# Designing a Minibinder Against Polyketide Cyclase

The target is a polyketide cyclase from an unclassified *Streptomyces*; the sequence shown may be one domain of it.

Target sequence: MTTDTIAPAQPRSWTFLDKESGDPLSFTCMPGCVIRHDIVDADQKKHPDDIMCWTRPNGAPRLPVDSRGFPEDVSVLSAHIEVKPLATSMADRLPHVNLEIVEDQHIVGLDPDSLAMVIDVLARQLDALRRTRADLVRLRAEHLGQLAPEGVRR

Starting binder sequence, 81 residues: SAEEELKRKLRELLEELNNSDDPRERRRIKRELRKLARGYARDEGVEVIGIEIFRNRDGDPAVYFVNDKDTIEAEAKPRRR

Folding the sequences together gives this model.
Amino acid sequence: MTTDTIAPAQPRSWTFLDKESGDPLSFTCMPGCVIRHDIVDADQKKHPDDIMCWTRPNGAPRLPVDSRGFPEDVSVLSAHIEVKPLATSMADRLPHVNLEIVEDQHIVGLDPDSLAMVIDVLARQLDALRRTRADLVRLRAEHLGQLAPEGVRR
Amino acid sequence: SAEEELKRKLRELLEELNNSDDPRERRRIKRELRKLARGYARDEGVEVIGIEIFRNRDGDPAVYFVNDKDTIEAEAKPRRR
Repeated sequence: MTTDTIAPAQPRSWTFLDKESGDPLSFTCMPGCVIRHDIVDADQKKHPDDIMCWTRPNGAPRLPVDSRGFPEDVSVLSAHIEVKPLATSMADRLPHVNLEIVEDQHIVGLDPDSLAMVIDVLARQLDALRRTRADLVRLRAEHLGQLAPEGVRR
Repeated sequence: SAEEELKRKLRELLEELNNSDDPRERRRIKRELRKLARGYARDEGVEVIGIEIFRNRDGDPAVYFVNDKDTIEAEAKPRRR
């Protein structure tokens, strides 16, 4: 059985006005785009380079990142696929990943091979963090033994 | 409206960002932009999909706040030289 399961969430083509010339221009957004182009682009005066499409990220983990004494939950390692369909640069017109490490610090323009390299680096660091956790467990056990109730010589 | 008030506050912060050269102050301003957007999302009961602060073609700071219902855009006014 063959089914057409494509169900776009919104119209896939949009017309806007080139900010400099006033001429109507059009673009087609990528499947799965979550940008409300009907609101921010349709019939608006915009530079073609400013048109962008995004996917929904596959997760948005938040961690209490501390600015020295006042932690706030911030997104870490959030990634979405972006296309700028009318950008001058070919790299921007191809789907790419923008990865937010933390607090608006990004690695931008990742193609599949570059993203794979980033993933590999992060995976190795996760292994290192697991070793640090094991060390922490041992050190905490040693300290608790040193604080043992009266009757245990330190 | 709540949205119009959000856009006004975002624009004020974007203009402040546009006038700041100190990396630490710029990071603080960006954090405040994100806090405003997340606070709005919490108050309105919408899911945050993404918040991106970028420079538009004219070089002015702008923000897209994308949630499950809407895309909210704000831009700083052009900087005079």

Every structure and every binding effect described here is a computed prediction, not a laboratory measurement.

## The second helix, the loop and the outer strands

The first candidate carries Arg34Met, Arg57Tyr and Asp58Ser, and is compared with the starting design, our first baseline. Together these mutations probably impair binding, by a large margin. In the baseline, Arg34 on the binder's second helix forms salt bridges with the target's Glu100 and Asp104. In the loop, Arg57 pairs with the target's Asp49 and Asp58 with its Lys19. None of the three replacements can carry such a charge, which may be part of the cost. The model finds no trustworthy pose for this candidate, so its new contacts are unknown. The baseline stays.

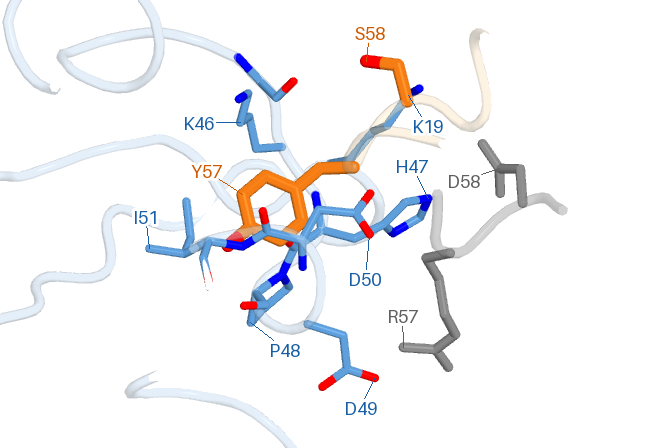
Arg57Tyr and Asp58Ser laid onto the earlier design's pose, near the target's Lys19, His47 and Asp49, with old side chains gray, new ones orange and target residues blue. The close-ups each come from a single predicted structure, whose polar contacts are dashed; the text goes by what most predictions agree on, which may be fewer bonds.

The next candidate combines Arg38Gln, Val66Ile and Thr71Leu. It yields a binder predicted to grip the target far less firmly than the baseline. On strand 3, the side chain of Thr71 hydrogen-bonds to the backbone of the target's Arg36; Leu71 rests on Ile35 instead. Leucine's side chain cannot hydrogen-bond, a likely loss. On strand 2, Ile66 keeps the target's Trp54 but loses Val34, while Gln38 on the second helix finds no stable partner. The whole pose shifts, and salt bridges from the binder's Arg34, Lys35 and Glu47 disappear. The baseline is unchanged.

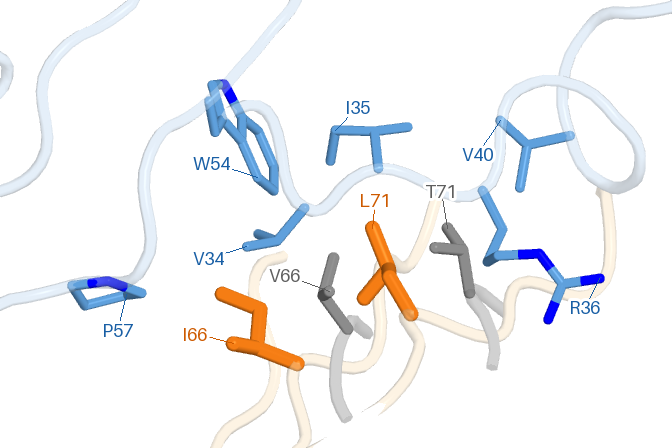
Thr71Leu and Val66Ile beside the target's Val34, Ile35, Arg36 and Trp54.

Now take Arg57Tyr again, this time with Tyr64Ile. With this pair, binding is predicted to improve. Tyr57 gives up the salt bridge with the target's Asp49 but still packs on His47 and Asp49, and its backbone keeps a hydrogen bond to Asp50. On strand 2, Ile64 drops the old tyrosine's contacts with the target's Ile35 and Lys46 while holding Met52 and Trp54. A purely greasy side chain may suit those two neighbours, though the pair is not separated here. Both mutations enter the new baseline.

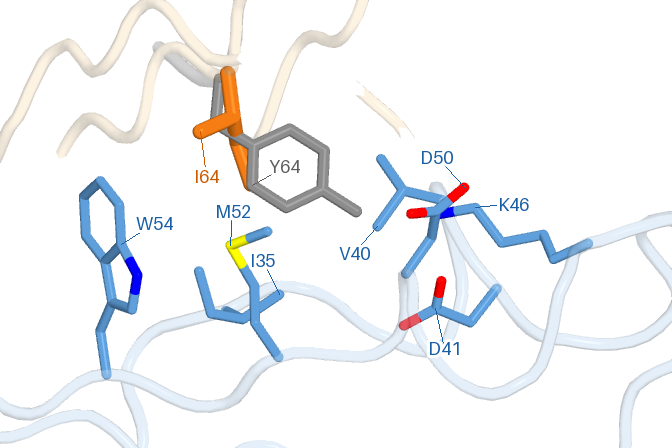
Tyr64Ile beside the target's Met52, Trp54 and Lys46.

## Strand 1 and the loop that follows it

The next candidate carries Ile49Gln, Ile53Lys and Thr71Asp. Binding-wise, it is predicted to be severely impaired. Ile49 on strand 1 packs on the target's Val34 and Arg56, Ile53 makes only marginal contact with Asp104, and Thr71 holds the Arg36 backbone. Polar Gln49 is probably a poor match for Val34. No reliable pose emerges, so the separate effects stay hidden. The baseline holds.

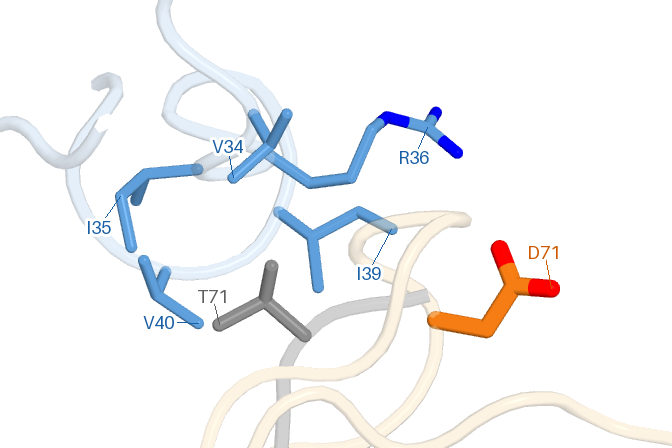
Thr71Asp laid onto the earlier design's pose, near the target's Arg36, Ile39 and Val40.

Next come Phe54Leu, Tyr57Phe and Glu73Pro. The trio probably impairs binding, again heavily. Phe54 on strand 1 packs on the target's Met52, and Glu73 on strand 3 packs on Val40 and pairs with Lys46. Tyr57Phe removes only a hydroxyl. Proline is the harshest change on paper, since it fits poorly within a strand, but with no dependable pose this remains an inference. The baseline is kept.

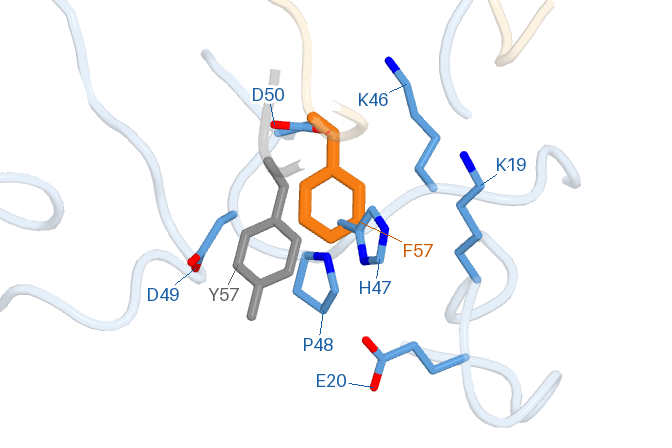
Tyr57Phe laid onto the earlier design's pose, near the target's His47, Asp49 and Asp50.

Consider Gly50Ile, Ile53Phe and Tyr57Arg. They yield a binder predicted to grip the target about as firmly as the baseline. Ile50 gains packing on the target's Trp54 and Pro57, Phe53 settles on Asp104, and Arg57 recovers the salt bridge with Asp49. Meanwhile the binder's Ile64 loses Met52 and its Val66 loses Trp54. Gains and losses may simply cancel. None of these mutations is carried forward.

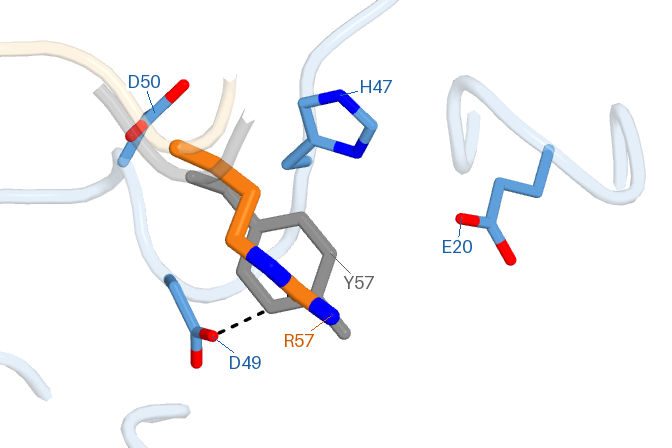
Tyr57Arg beside the target's His47, Asp49 and Asp50.

## Helix 2 and its charged neighbours

This candidate holds Arg38Trp and Asp68Ile. With them, binding is predicted to weaken. Arg38 on the second helix hydrogen-bonds to the target's Ser75 despite sitting near the like-charged Arg62. Trp38 packs on Arg62 and loses Ser75, which may hurt. In a loop, Ile68 gains contact with the target's Thr3 and Asp4, so the contacts do not fully account for the result. The baseline stays.

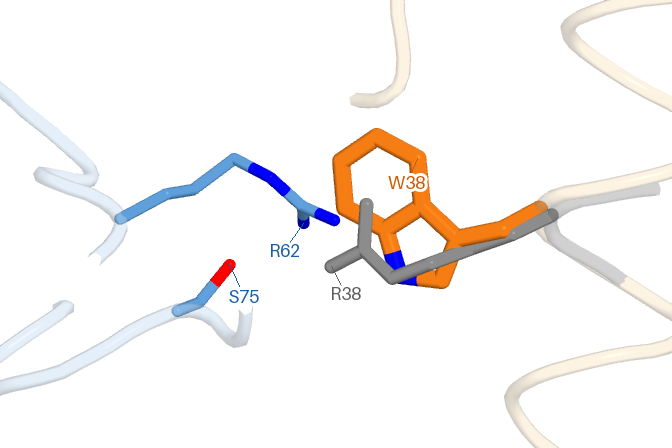
Arg38Trp beside the target's Arg62 and Ser75.

The next pair is Arg31Glu and Phe54Leu. Binding-wise, this candidate is predicted to be impaired. Arg31 on the second helix forms a salt bridge with the target's Glu103; Glu31 places a negative charge near another, a probable source of repulsion. On strand 1, Leu54 scarcely reaches Met52, and the binder's Ile64 loses that methionine too. The two effects cannot be separated, and the baseline stands.

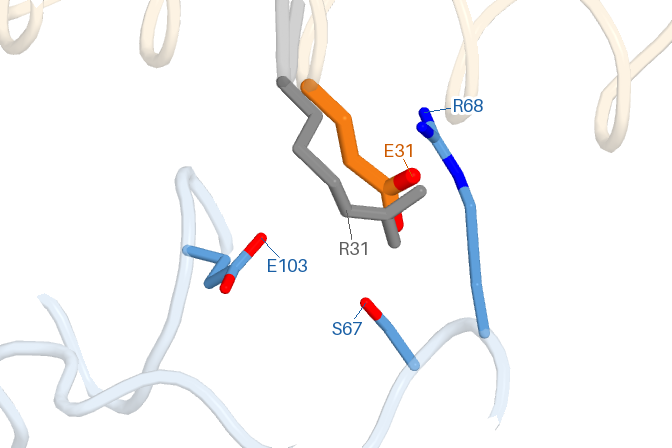
Arg31Glu beside the target's Arg68 and Glu103.

Now Tyr57Arg returns, with Pro61Ala and Glu73Lys. The combination probably impairs binding. Arg57 gains its salt bridge with the target's Asp49 once more. Residue 61, on strand 2, has no steady target contact before or after. On strand 3, Lys73 still packs on Val40 but now sits near the like-charged Lys46, with no new contact of its own to compensate, a possible cost. The baseline does not change.

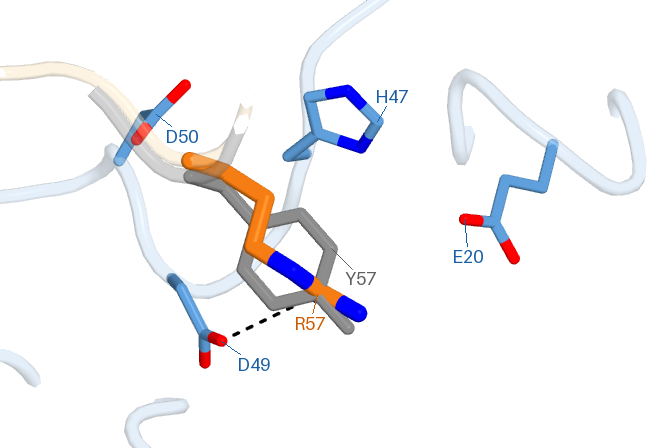
Tyr57Arg beside the target's His47, Asp49 and Asp50.

## The strands around Trp54

The next mutations are Glu52Gln, Ile64Tyr and Glu73Lys. They yield a binder predicted to grip the target far less firmly than the baseline. On strand 1, Glu52 packs on the target's Trp54 but lies near the like-charged Glu82, so neutral glutamine might look harmless. Tyr64 restores the starting residue. No trustworthy pose is found, and the known contacts do not explain so large a drop. The baseline remains.

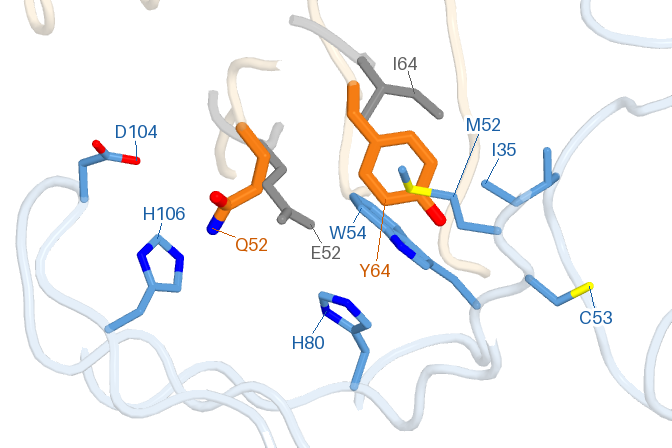
Glu52Gln and Ile64Tyr laid onto the earlier design's pose, near the target's Met52, Trp54 and His80.

Here the candidate has Glu52Lys, Pro61Ala and Asp70Thr. With these, binding is predicted to improve. Lys52 still packs on the target's Trp54 and now forms a salt bridge with Glu82. Replacing like charges with opposite ones is the likeliest benefit. Residue 61 still lacks a steady contact, and residue 70 on strand 3 only grazes Arg36 and Ile39 either way. The gain comes even though the binder's Lys30 and Arg31 lose salt bridges with Asp104 and Glu103. All three mutations join the baseline.

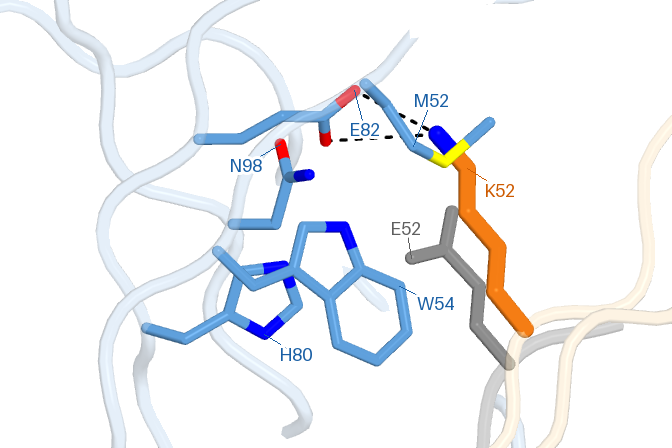
Glu52Lys beside the target's Trp54 and Glu82.

Next, Phe54Tyr is paired with Thr70Asp, which restores the starting residue at 70. Binding-wise, the candidate is predicted to be severely impaired. Phe54 packs on the target's Met52; tyrosine keeps the ring but adds a polar hydroxyl, perhaps unwelcome there. Without a reliable pose, neither mutation can be singled out. The baseline holds.

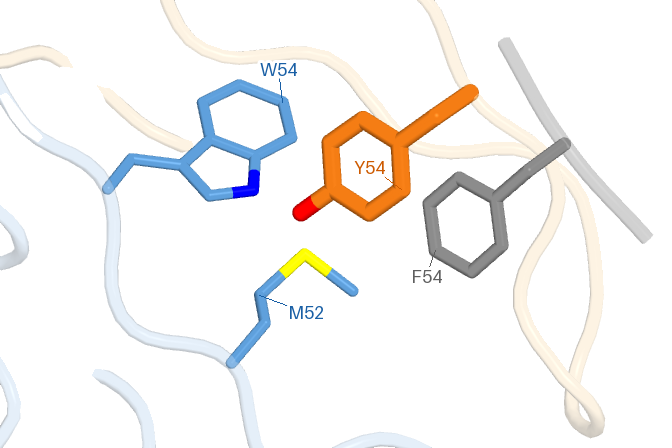
Phe54Tyr beside the target's Met52 and Trp54.

The following candidate carries Arg34Tyr, Ile49Phe and Glu73Arg. Together they probably improve binding. Tyr34 trades salt bridges for packing on the target's Glu103 and Asp104. Phe49 keeps Val34 and Arg56 and adds Pro57; its larger aromatic surface may help. Arg73 packs on Val40 and, though near the like-charged Lys46, its side chain hydrogen-bonds to the backbone of Asp50. The binder's Lys30 and Arg38 also gain salt bridges, with Asp104 and Glu72. The credit is shared, and all three mutations enter the baseline.

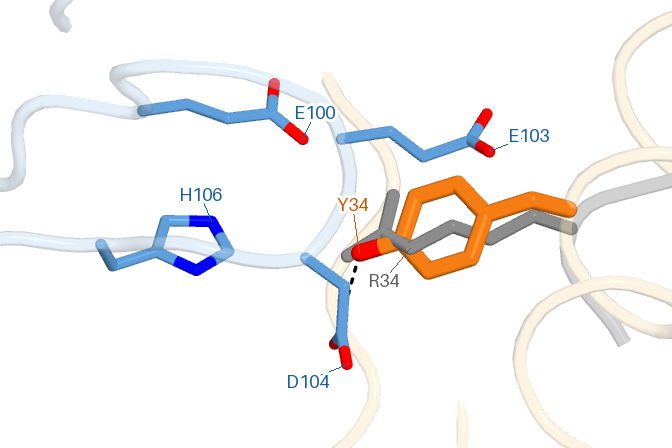
Arg34Tyr beside the target's Glu100, Glu103 and Asp104.

## The loop revisited, with its flanking strands

Glu47Arg, Asn56Arg and Tyr57Arg come together next. They yield a binder predicted to grip the target less firmly than the baseline. Glu47, in the loop before strand 1, pairs with the target's Arg56; Arg47 faces it with a like charge. Arg56 of the binder likewise sits near the target's Lys19, and the binder's Asp58 loses its salt bridge there. This added repulsion probably outweighs Arg57's salt bridge with Asp49. The baseline stays.

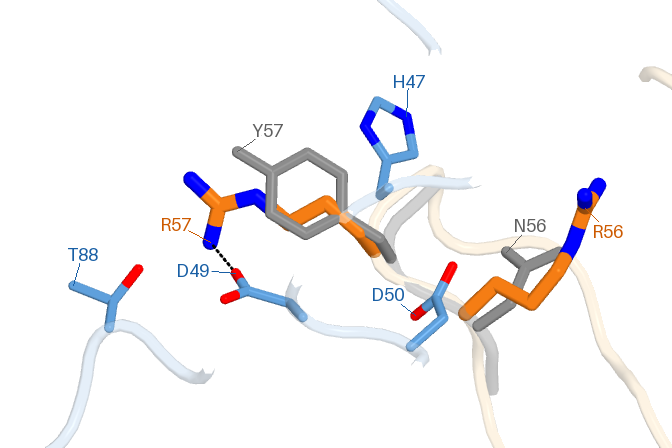
Tyr57Arg and Asn56Arg beside the target's His47, Asp49 and Asp50.

Next are Arg38Glu, Tyr57His and Val66Trp. With them, binding is predicted to weaken sharply. Glu38 pairs with the target's Arg62 but gives up Glu72, Glu103 and Val74. His57 loses its packing on Asp49. Trp66 gains Pro57, His80 and a side-chain hydrogen bond to the backbone of Thr55, yet loses Val34, as does the binder's Phe49. Tryptophan's bulk may disturb its neighbours, though three changes are mixed here. The baseline is kept.

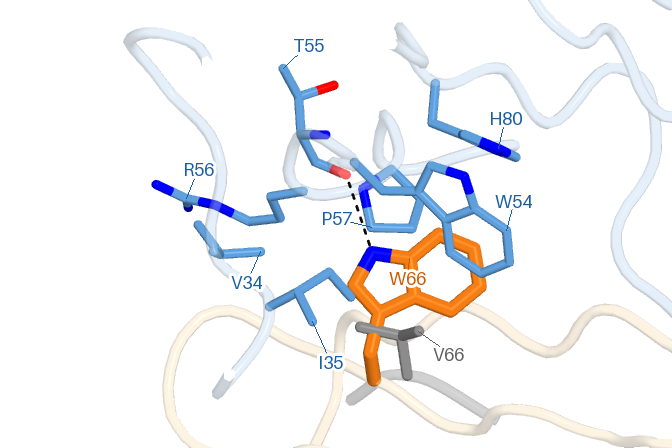
Val66Trp beside the target's Val34, Trp54, Pro57 and His80.

Finally, consider Glu47Ile, Ile51Tyr and Tyr57Gly. Binding-wise, this candidate is predicted to be severely impaired. Ile47 cannot keep the salt bridge with the target's Arg56, and Ile51 on strand 1 only brushes Glu100 and His106. Glycine has no side chain to cover His47 and Asp49, a plausible loss. No dependable pose is found, so the shares of blame are unknown. The baseline stands as the overall best, predicted to bind far better than the starting design.

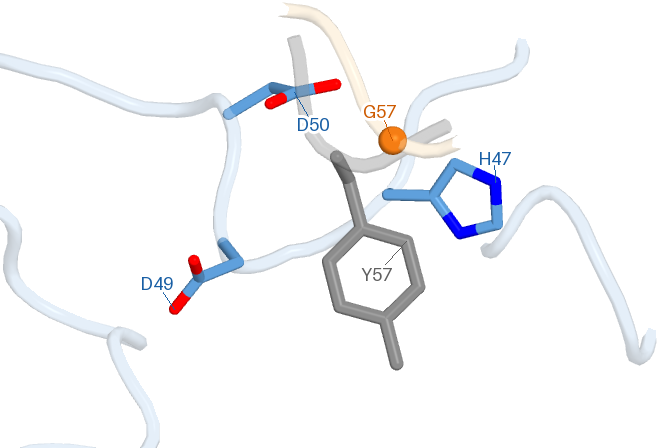
Tyr57Gly laid onto the earlier design's pose, near the target's His47, Asp49 and Asp50.

Final binder sequence: SAEEELKRKLRELLEELNNSDDPRERRRIKRELYKLARGYARDEGVEVFGIKIFRNYDGDAAVIFVNDKTTIRAEAKPRRR

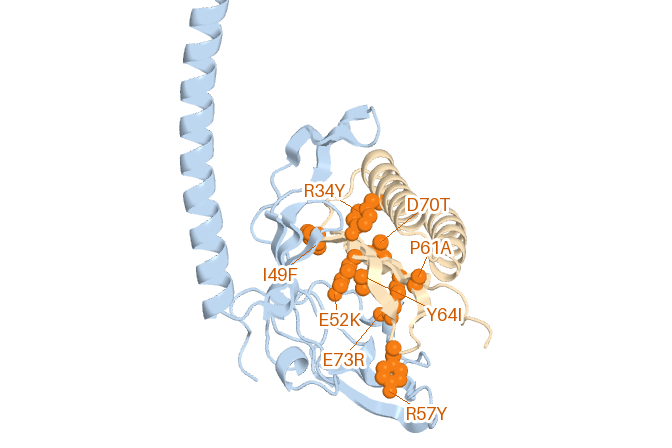
The whole final complex, with the target pale blue, the binder pale orange and side chains that differ from the start shown as orange spheres.

## What this target wants from a binder

The predictions favor a greasy centre ringed by matched charges. Positions 49, 54, 64 and 66 cover the target's Val34, Met52, Trp54 and Pro57. Phe49, Phe54, Ile64 and Val66 serve there in the final design. Glutamine at 49, leucine or tyrosine at 54, and isoleucine or tryptophan at 66 appear only in weaker candidates, always alongside other mutations.

Around that centre, charge should oppose charge: Lys52 meets Glu82, Glu47 meets Arg56, Asp58 meets Lys19, and Arg38 meets Glu72 and Glu103. Avoid reversing the charge at 47 or 31; both reversals occur in weaker candidates, though never alone.

Position 57 favors tyrosine over the target's His47 and Asp49. Arginine there gains a salt bridge but never accompanies a predicted improvement over the tyrosine. Position 71 favors threonine, whose side chain holds the backbone of Arg36; leucine and aspartate both feature in much weaker candidates. Position 73 accepts arginine, which reaches the Asp50 backbone, whereas lysine and proline appear only in weaker company. Tyrosine at 34 is also favored, as part of a successful trio. Since most mutations were tried in groups, treat these preferences as starting hypotheses, to be tested one residue at a time.